Client: The target is an integron-associated effector binding protein domain-containing protein from Bacillaceae.

Target sequence: MTGEKREETFRIVGLKGKGNFADFSTEVPSLAQRIMEKIDELQAVTGPEVAIYEPKRDRDHVEGIYYVGVIVNDPLTSVPDGMTYLELNEEYAMGKGHDIENLHKDLMNWMDDQGYQRKTEAYIVETYHPMEDGGEEVVVYLPIEGA

Starting nanobody, numbered sequentially along the chain: QVQLVESGGGSVQAGGSLRLSCAASGNTDNIVNMGWFRQAPGKEREGVAALNTDTGATYYADSVKGRFTVSLDNAKNTVYLQMNSLKPEDTALYYCAATVYEKKKHRSPFRAKIYWGQGTQVTVSA

The predicted pose of the binder on its target:
Amino acid sequence: MTGEKREETFRIVGLKGKGNFADFSTEVPSLAQRIMEKIDELQAVTGPEVAIYEPKRDRDHVEGIYYVGVIVNDPLTSVPDGMTYLELNEEYAMGKGHDIENLHKDLMNWMDDQGYQRKTEAYIVETYHPMEDGGEEVVVYLPIEGA
Amino acid sequence: QVQLVESGGGSVQAGGSLRLSCAASGNTDNIVNMGWFRQAPGKEREGVAALNTDTGATYYADSVKGRFTVSLDNAKNTVYLQMNSLKPEDTALYYCAATVYEKKKHRSPFRAKIYWGQGTQVTVSA
Repeated sequence: MTGEKREETFRIVGLKGKGNFADFSTEVPSLAQRIMEKIDELQAVTGPEVAIYEPKRDRDHVEGIYYVGVIVNDPLTSVPDGMTYLELNEEYAMGKGHDIENLHKDLMNWMDDQGYQRKTEAYIVETYHPMEDGGEEVVVYLPIEGA
Repeated sequence: QVQLVESGGGSVQAGGSLRLSCAASGNTDNIVNMGWFRQAPGKEREGVAALNTDTGATYYADSVKGRFTVSLDNAKNTVYLQMNSLKPEDTALYYCAATVYEKKKHRSPFRAKIYWGQGTQVTVSA
């Protein structure tokens, strides 16, 4: 896997969740189902589906914030009730793949090889990109400290 | 397809104990998480406890830590919730949920299916 260092700005409309990191494997998909029920209320041209996650900083950091939603190309002045609009701007280590768990591990290893440090106070970003064959490519962005 | 059957709900006085069970059947090979949620009247459904079926890691809401224990019997695909030191505020309809991914390694939250049980009522009297 070959990573890439990139500065990115993400504009996201989504639903916010908060809970134990351990519950994310159930709660995050549950929240994704909820936004799909509400997505028609959004009167904007939307890009890819996205999830963002507060990184776990240490053993004592047991709860985190997450959002699930869609990328938008332009800033929005209003969003439907219950949704949140966010802008993120960071330097990221970026990687693409189909095996999300291994992609995170491989990208973190690539960062270590490059001497990049993770920025634990910024959100991890995952974007999901449908492919012509019916599959899906995932892009993971891990924020970089101190650039 | 995954089917979840809950049991063990009932009425108990404060300080008492109950044990909930949730048996999973069907295509269970792609289950990656099983957990318990609850919904009290007039409140949103909230997570209570969860277990990662791959790693065995367990997780609890702050309101139940030290009182509730989740466990898994892999041979029976059954998750349990042992509820001790019950309080009136634990009164709720308790649901089991299982998270299944279309592809085990591609765990996009937008490609997950969540299966829910019918719910089992827990009522705790003062």

Consultant: All structures and binding outcomes here are computed rather than measured.

Client: What do the CDR3 mutations H106Q, F110I and R111Q do?

Consultant: They are predicted to impair binding, so the starting design stays the running best. The nanobody's H106 hydrogen-bonds to target H98 and E136, its F110 fills a largely hydrophobic pocket including target A32, M36, V50, V68 and Y128, and its R111 forms salt bridges with target E49 and E136. The candidate has no reliable pose, and no single mutation can be blamed.

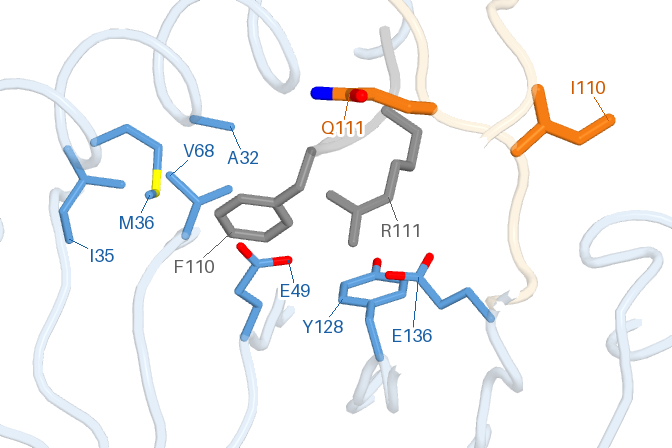
F110I and R111Q overlaid on the earlier pose near target M36, E49 and E136, with old side chains gray, new ones orange and target residues blue. Throughout, dashed lines are the polar contacts of just the one model drawn; a bond that most other predictions lack is treated as absent in the text.

Client: How about K105G, R111S and I114V, also in CDR3?

Consultant: This set is predicted to improve binding greatly and becomes the running best. Positions 105 and 111 give up their salt bridges, including K105's with target D99. V114 still rests on target P29 and gains a backbone hydrogen bond to Q33, while framework F37 and G47 engage target D23. Smaller side chains may let the nanobody settle more snugly, though the credit is shared.

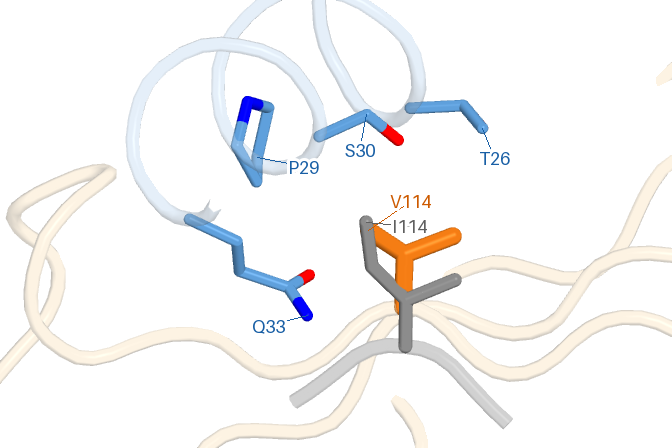
I114V beside target T26, P29, S30 and Q33.

Client: And S111Q with V114Q?

Consultant: Binding is predicted to be severely impaired. S111 only grazes target E136, whereas V114 lies against target P29. Longer, polar glutamines might crowd these sites, but no dependable pose emerges to show it.

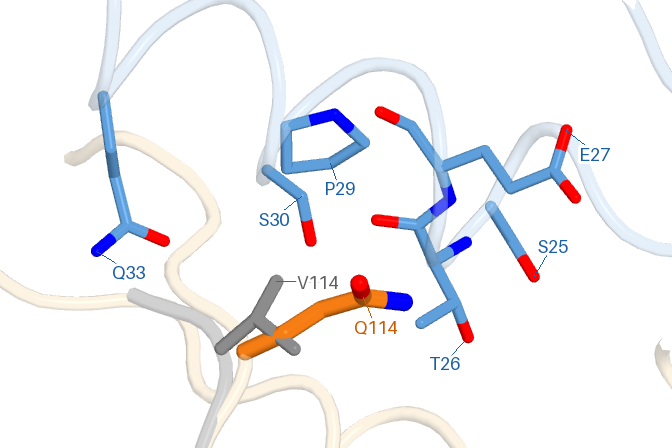
V114Q overlaid on the earlier pose near target P29, S30 and Q33.

Client: What about N33K in CDR1, plus H106F?

Consultant: That pair is predicted to impair binding sharply, leaving placement uncertain. In the running best, N33 hydrogen-bonds to target T26, and H106 to the backbone of target G134. Lysine is much longer than asparagine, and phenylalanine's ring lacks histidine's hydrogen-bonding nitrogens, so either could matter.

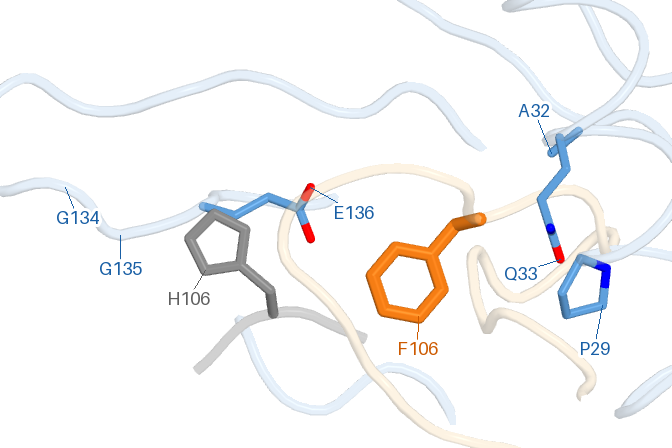
H106F overlaid on the earlier pose near target G134, G135 and E136.

Client: Suppose CDR3 takes T99K and H106S?

Consultant: They are predicted to improve binding, and both carry forward. K99 keeps threonine's hydrogen bond to the backbone of target S25. S106 trades the bond to target G134 for one to E136, an acid that suits a hydroxyl partner. Framework W116 picks up target E27 and S30, although the nanobody's N33 and S108 each lose a hydrogen bond.

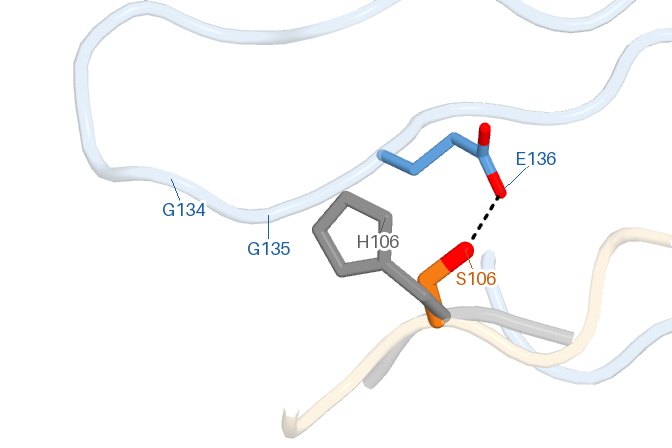
H106S beside target G134, G135 and E136.

Client: How does a candidate with Y59F, P109M and V114H fare?

Consultant: It is predicted to impair binding heavily. Y59, in CDR2, normally leans on target A22, P109 nestles among target V28, P29 and Y128, and V114 covers target T26, P29 and S30. Losing proline's rigidity or valine's compactness may hurt, but the model cannot place this candidate reliably.

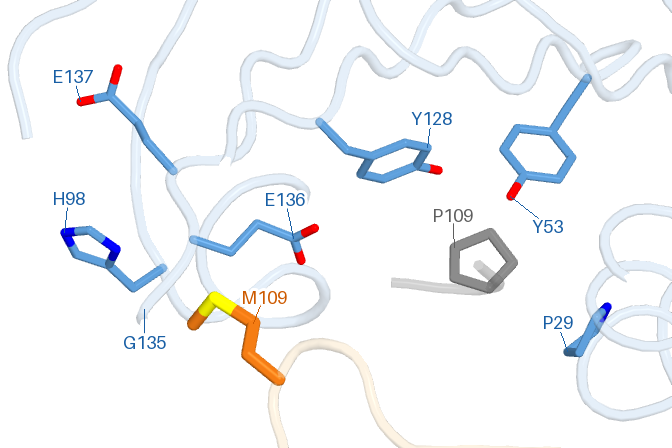
P109M overlaid on the earlier pose near target P29 and Y128.

Client: What follows from R107I and F110T in CDR3?

Consultant: These are predicted to impair binding greatly, and the pose moves. R107 hardly reaches target I100, while I107 contacts target H98 and E136 through V138. T110 hydrogen-bonds to target E49 but loses phenylalanine's contacts with V50, V68, G69 and Y128. Framework R45 also loses its salt bridge to target E27. The new contacts apparently cannot compensate for an underfilled pocket and a shifted framework.

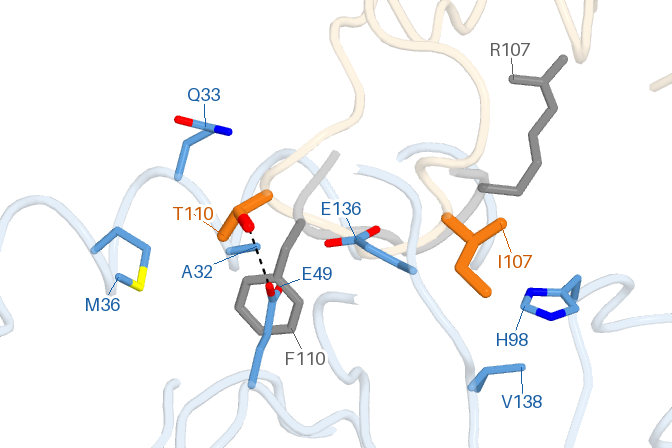
F110T and R107I with target M36, E49, H98 and E136.

Client: And K103Q with K113R, in the same loop?

Consultant: They are predicted to leave binding essentially unchanged, so the running best stands. Q103 drops lysine's faint contact with target G134, and R113, still long and positive, lies against target Q33 as before.

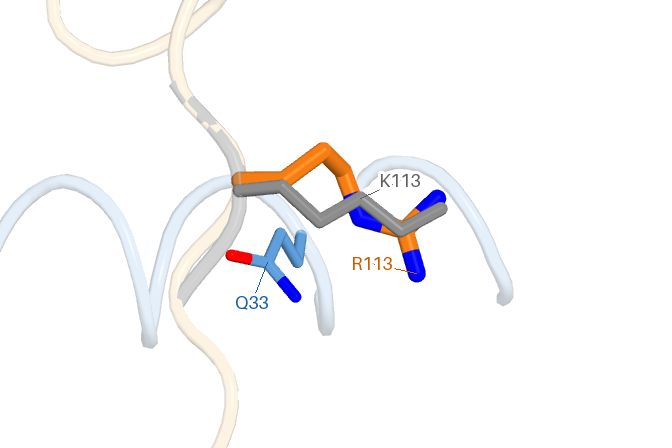
K113R beside target Q33.

Client: What about Y59L and F110V?

Consultant: Together they are predicted to impair binding badly, with no trustworthy pose. Both remove aromatic rings, one from target A22 and one from the pocket. Valine is hydrophobic but probably too short to span target M36 to Y128.

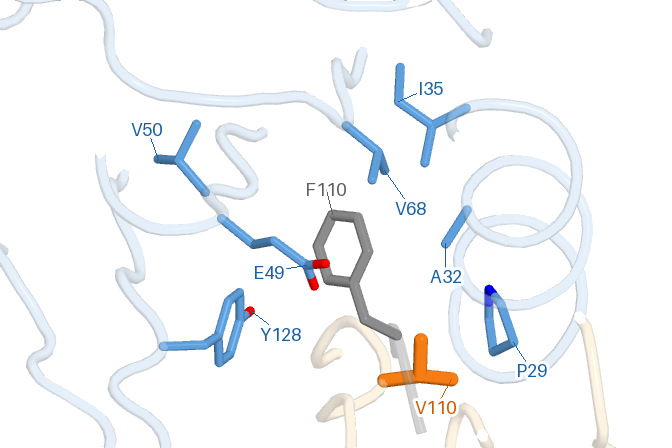
F110V among target A32, I35, V50, V68 and Y128.

Client: And Y59L, P109F and F110V together?

Consultant: Against the running best, binding is again predicted to be greatly impaired. The pose stays uncertain, so a ring at 109, where proline meets target V28 and P29, does not appear to replace the one removed from 110.

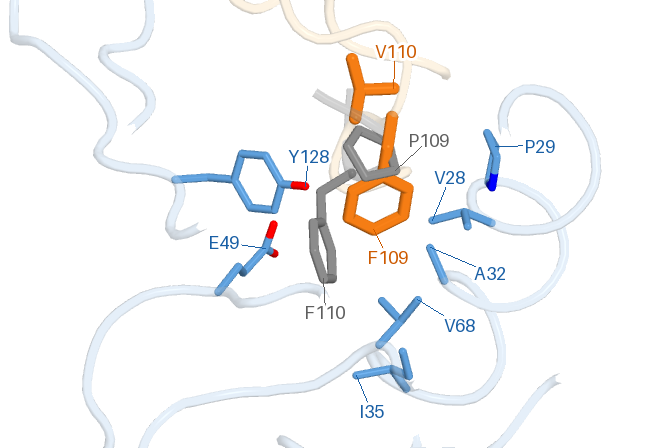
P109F and F110V near target V28, P29, V68 and Y128.

Client: How do Y59D, P109F and F110D compare?

Consultant: They are predicted to impair binding drastically. No credible pose forms, but aspartate in F110's place would bury a negative charge among hydrophobic residues and beside target E49. D59 could likewise be repelled by target D23, next to tyrosine's partner A22.

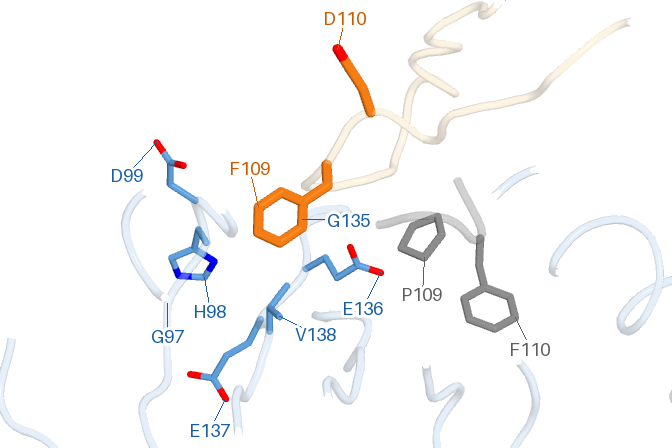
P109F and F110D overlaid on the earlier pose, with target H98, D99 and E136.

Client: What happens with Y59R and K113A?

Consultant: This candidate is predicted to impair binding substantially and has no settled pose. It replaces the flat ring against target A22 with a flexible, charged chain, and trims the side chain that meets target Q33. Either loss of packing could contribute.

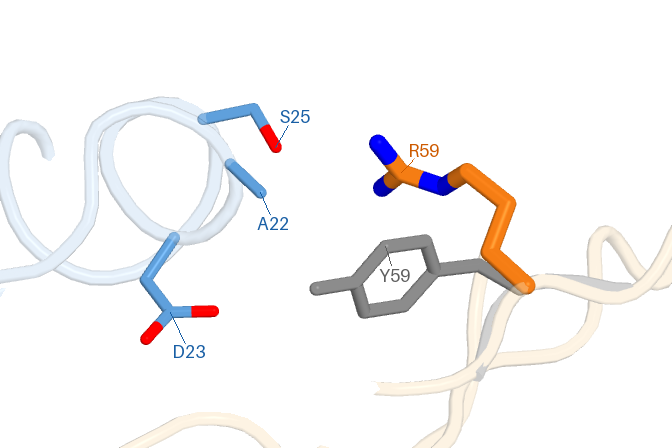
Y59R overlaid on the earlier pose near target A22, D23 and S25.

Client: And K99H with P109Y?

Consultant: Binding is predicted to be strongly impaired. Histidine might not preserve K99's hydrogen bond to target S25, and tyrosine is far bulkier than the proline between target P29 and Y128. Without a reliable pose, both explanations are tentative.

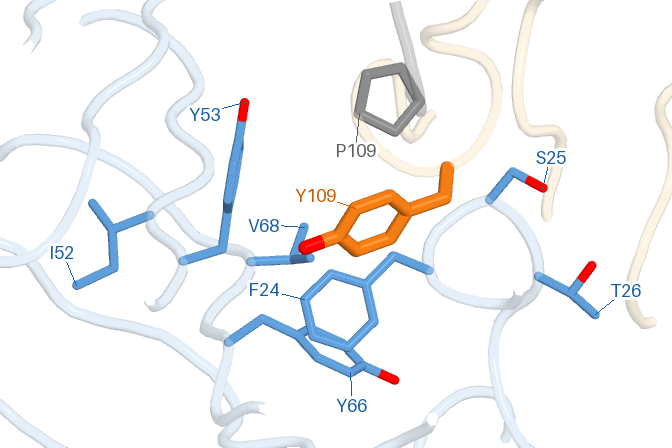
P109Y with target F24, S25, Y53 and Y66.

Client: What do S108K and P109I do?

Consultant: They are predicted to impair binding severely, and placement is doubtful. S108 touches target Y128 and hydrogen-bonds to E136. Lysine could in principle pair with that acid, but isoleucine next door lacks the proline ring that probably shapes the loop.

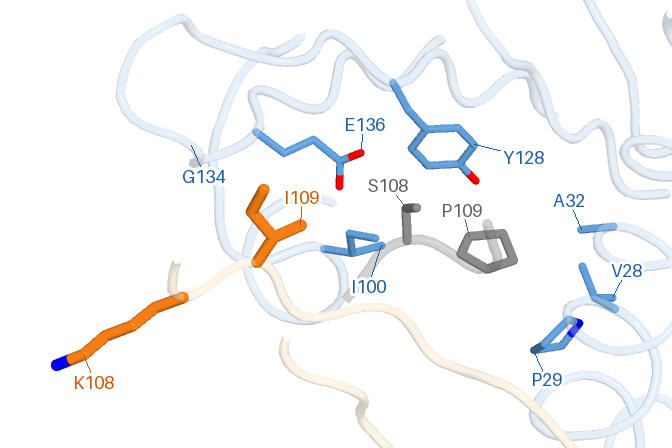
P109I and S108K overlaid on the earlier pose near target P29, Y128 and E136.

Client: How about A97T and S108H, both in CDR3?

Consultant: The pair is predicted to improve binding and joins the running best. T97 sits against target T26, which alanine scarcely reached. H108 keeps the Y128 contact and E136 hydrogen bond while spreading its ring over target E136 and V138. The nanobody's S106 now bonds to the backbones of target H98 and E136. Added packing with hydrogen bonding preserved plausibly explains the gain.

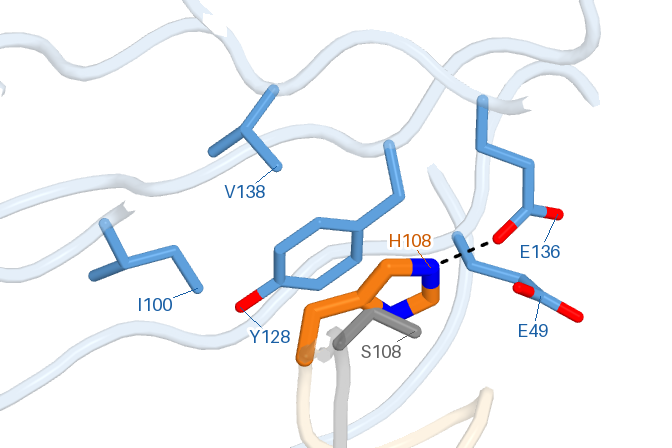
S108H beside target Y128, E136 and V138.

Client: And Y59Q with P109A?

Consultant: That combination is predicted to impair binding greatly, with no convincing pose. Glutamine removes the ring on target A22, and alanine offers target V28, P29 and Y128 less surface than proline. Bulk at 109 therefore seems unlikely to explain all these losses.

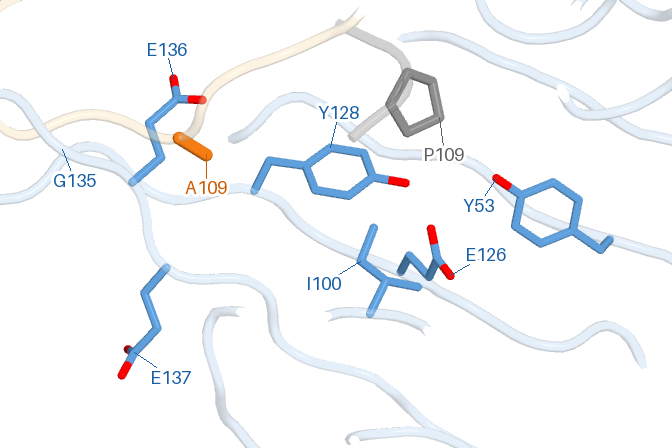
P109A overlaid on the earlier pose near target Y128 and E136.

Client: What about H108S, S111R and V114I?

Consultant: These reversions are predicted to impair binding, so the running best holds. R111 regains its salt bridge with target E136, and I114 adds contact with target T26 and S30. However, S108 no longer covers target V138, the nanobody's T97 leaves target T26, and S106 loses its bonds to the target backbone. The salt bridge seemingly does not repay those losses.

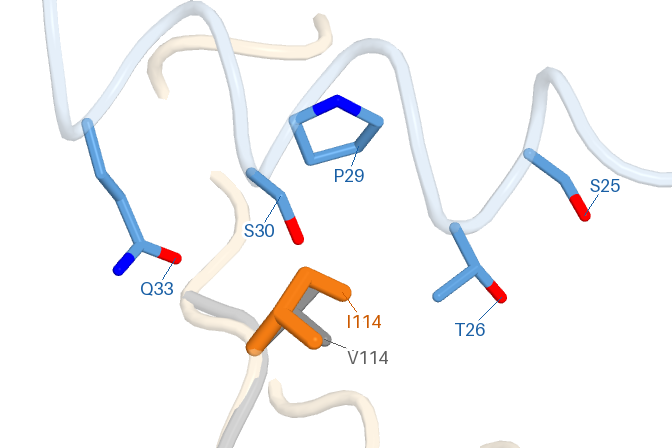
V114I beside target T26, P29, S30 and Q33.

Client: Which design is best overall?

Consultant: The one carrying A97T, T99K, K105G, H106S, S108H, R111S and I114V. It is predicted to bind far better than the starting nanobody, with a confidently modelled interface.

Final sequence: QVQLVESGGGSVQAGGSLRLSCAASGNTDNIVNMGWFRQAPGKEREGVAALNTDTGATYYADSVKGRFTVSLDNAKNTVYLQMNSLKPEDTALYYCTAKVYEKKGSRHPFSAKVYWGQGTQVTVSA

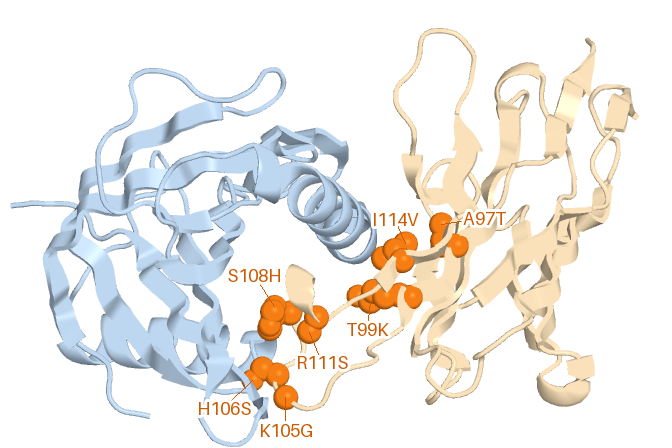
The final complex, with the target pale blue, the nanobody pale orange and the side chains that differ from the start as orange spheres.

Client: What does this target want from a binder?

Consultant: The predictions favor a large hydrophobic ring, F110, in the pocket around target M36, V68 and Y128, beside compact, rigid P109 on target V28 and P29. They favor small, polar S106 and the hydrogen-bonding ring of H108 near target E136, with small residues at binder positions 105, 111 and 114. Along the target's helical stretch from A22 to S30, they favor aromatic packing from Y59, F37 and W116, supported by T97, K99's hydrogen bond and R45's salt bridge to E27.

They disfavor shrinking or charging position 110, replacing P109 or Y59, and chasing salt bridges at the expense of fit. Since every candidate combines mutations, these preferences for individual positions remain inferences.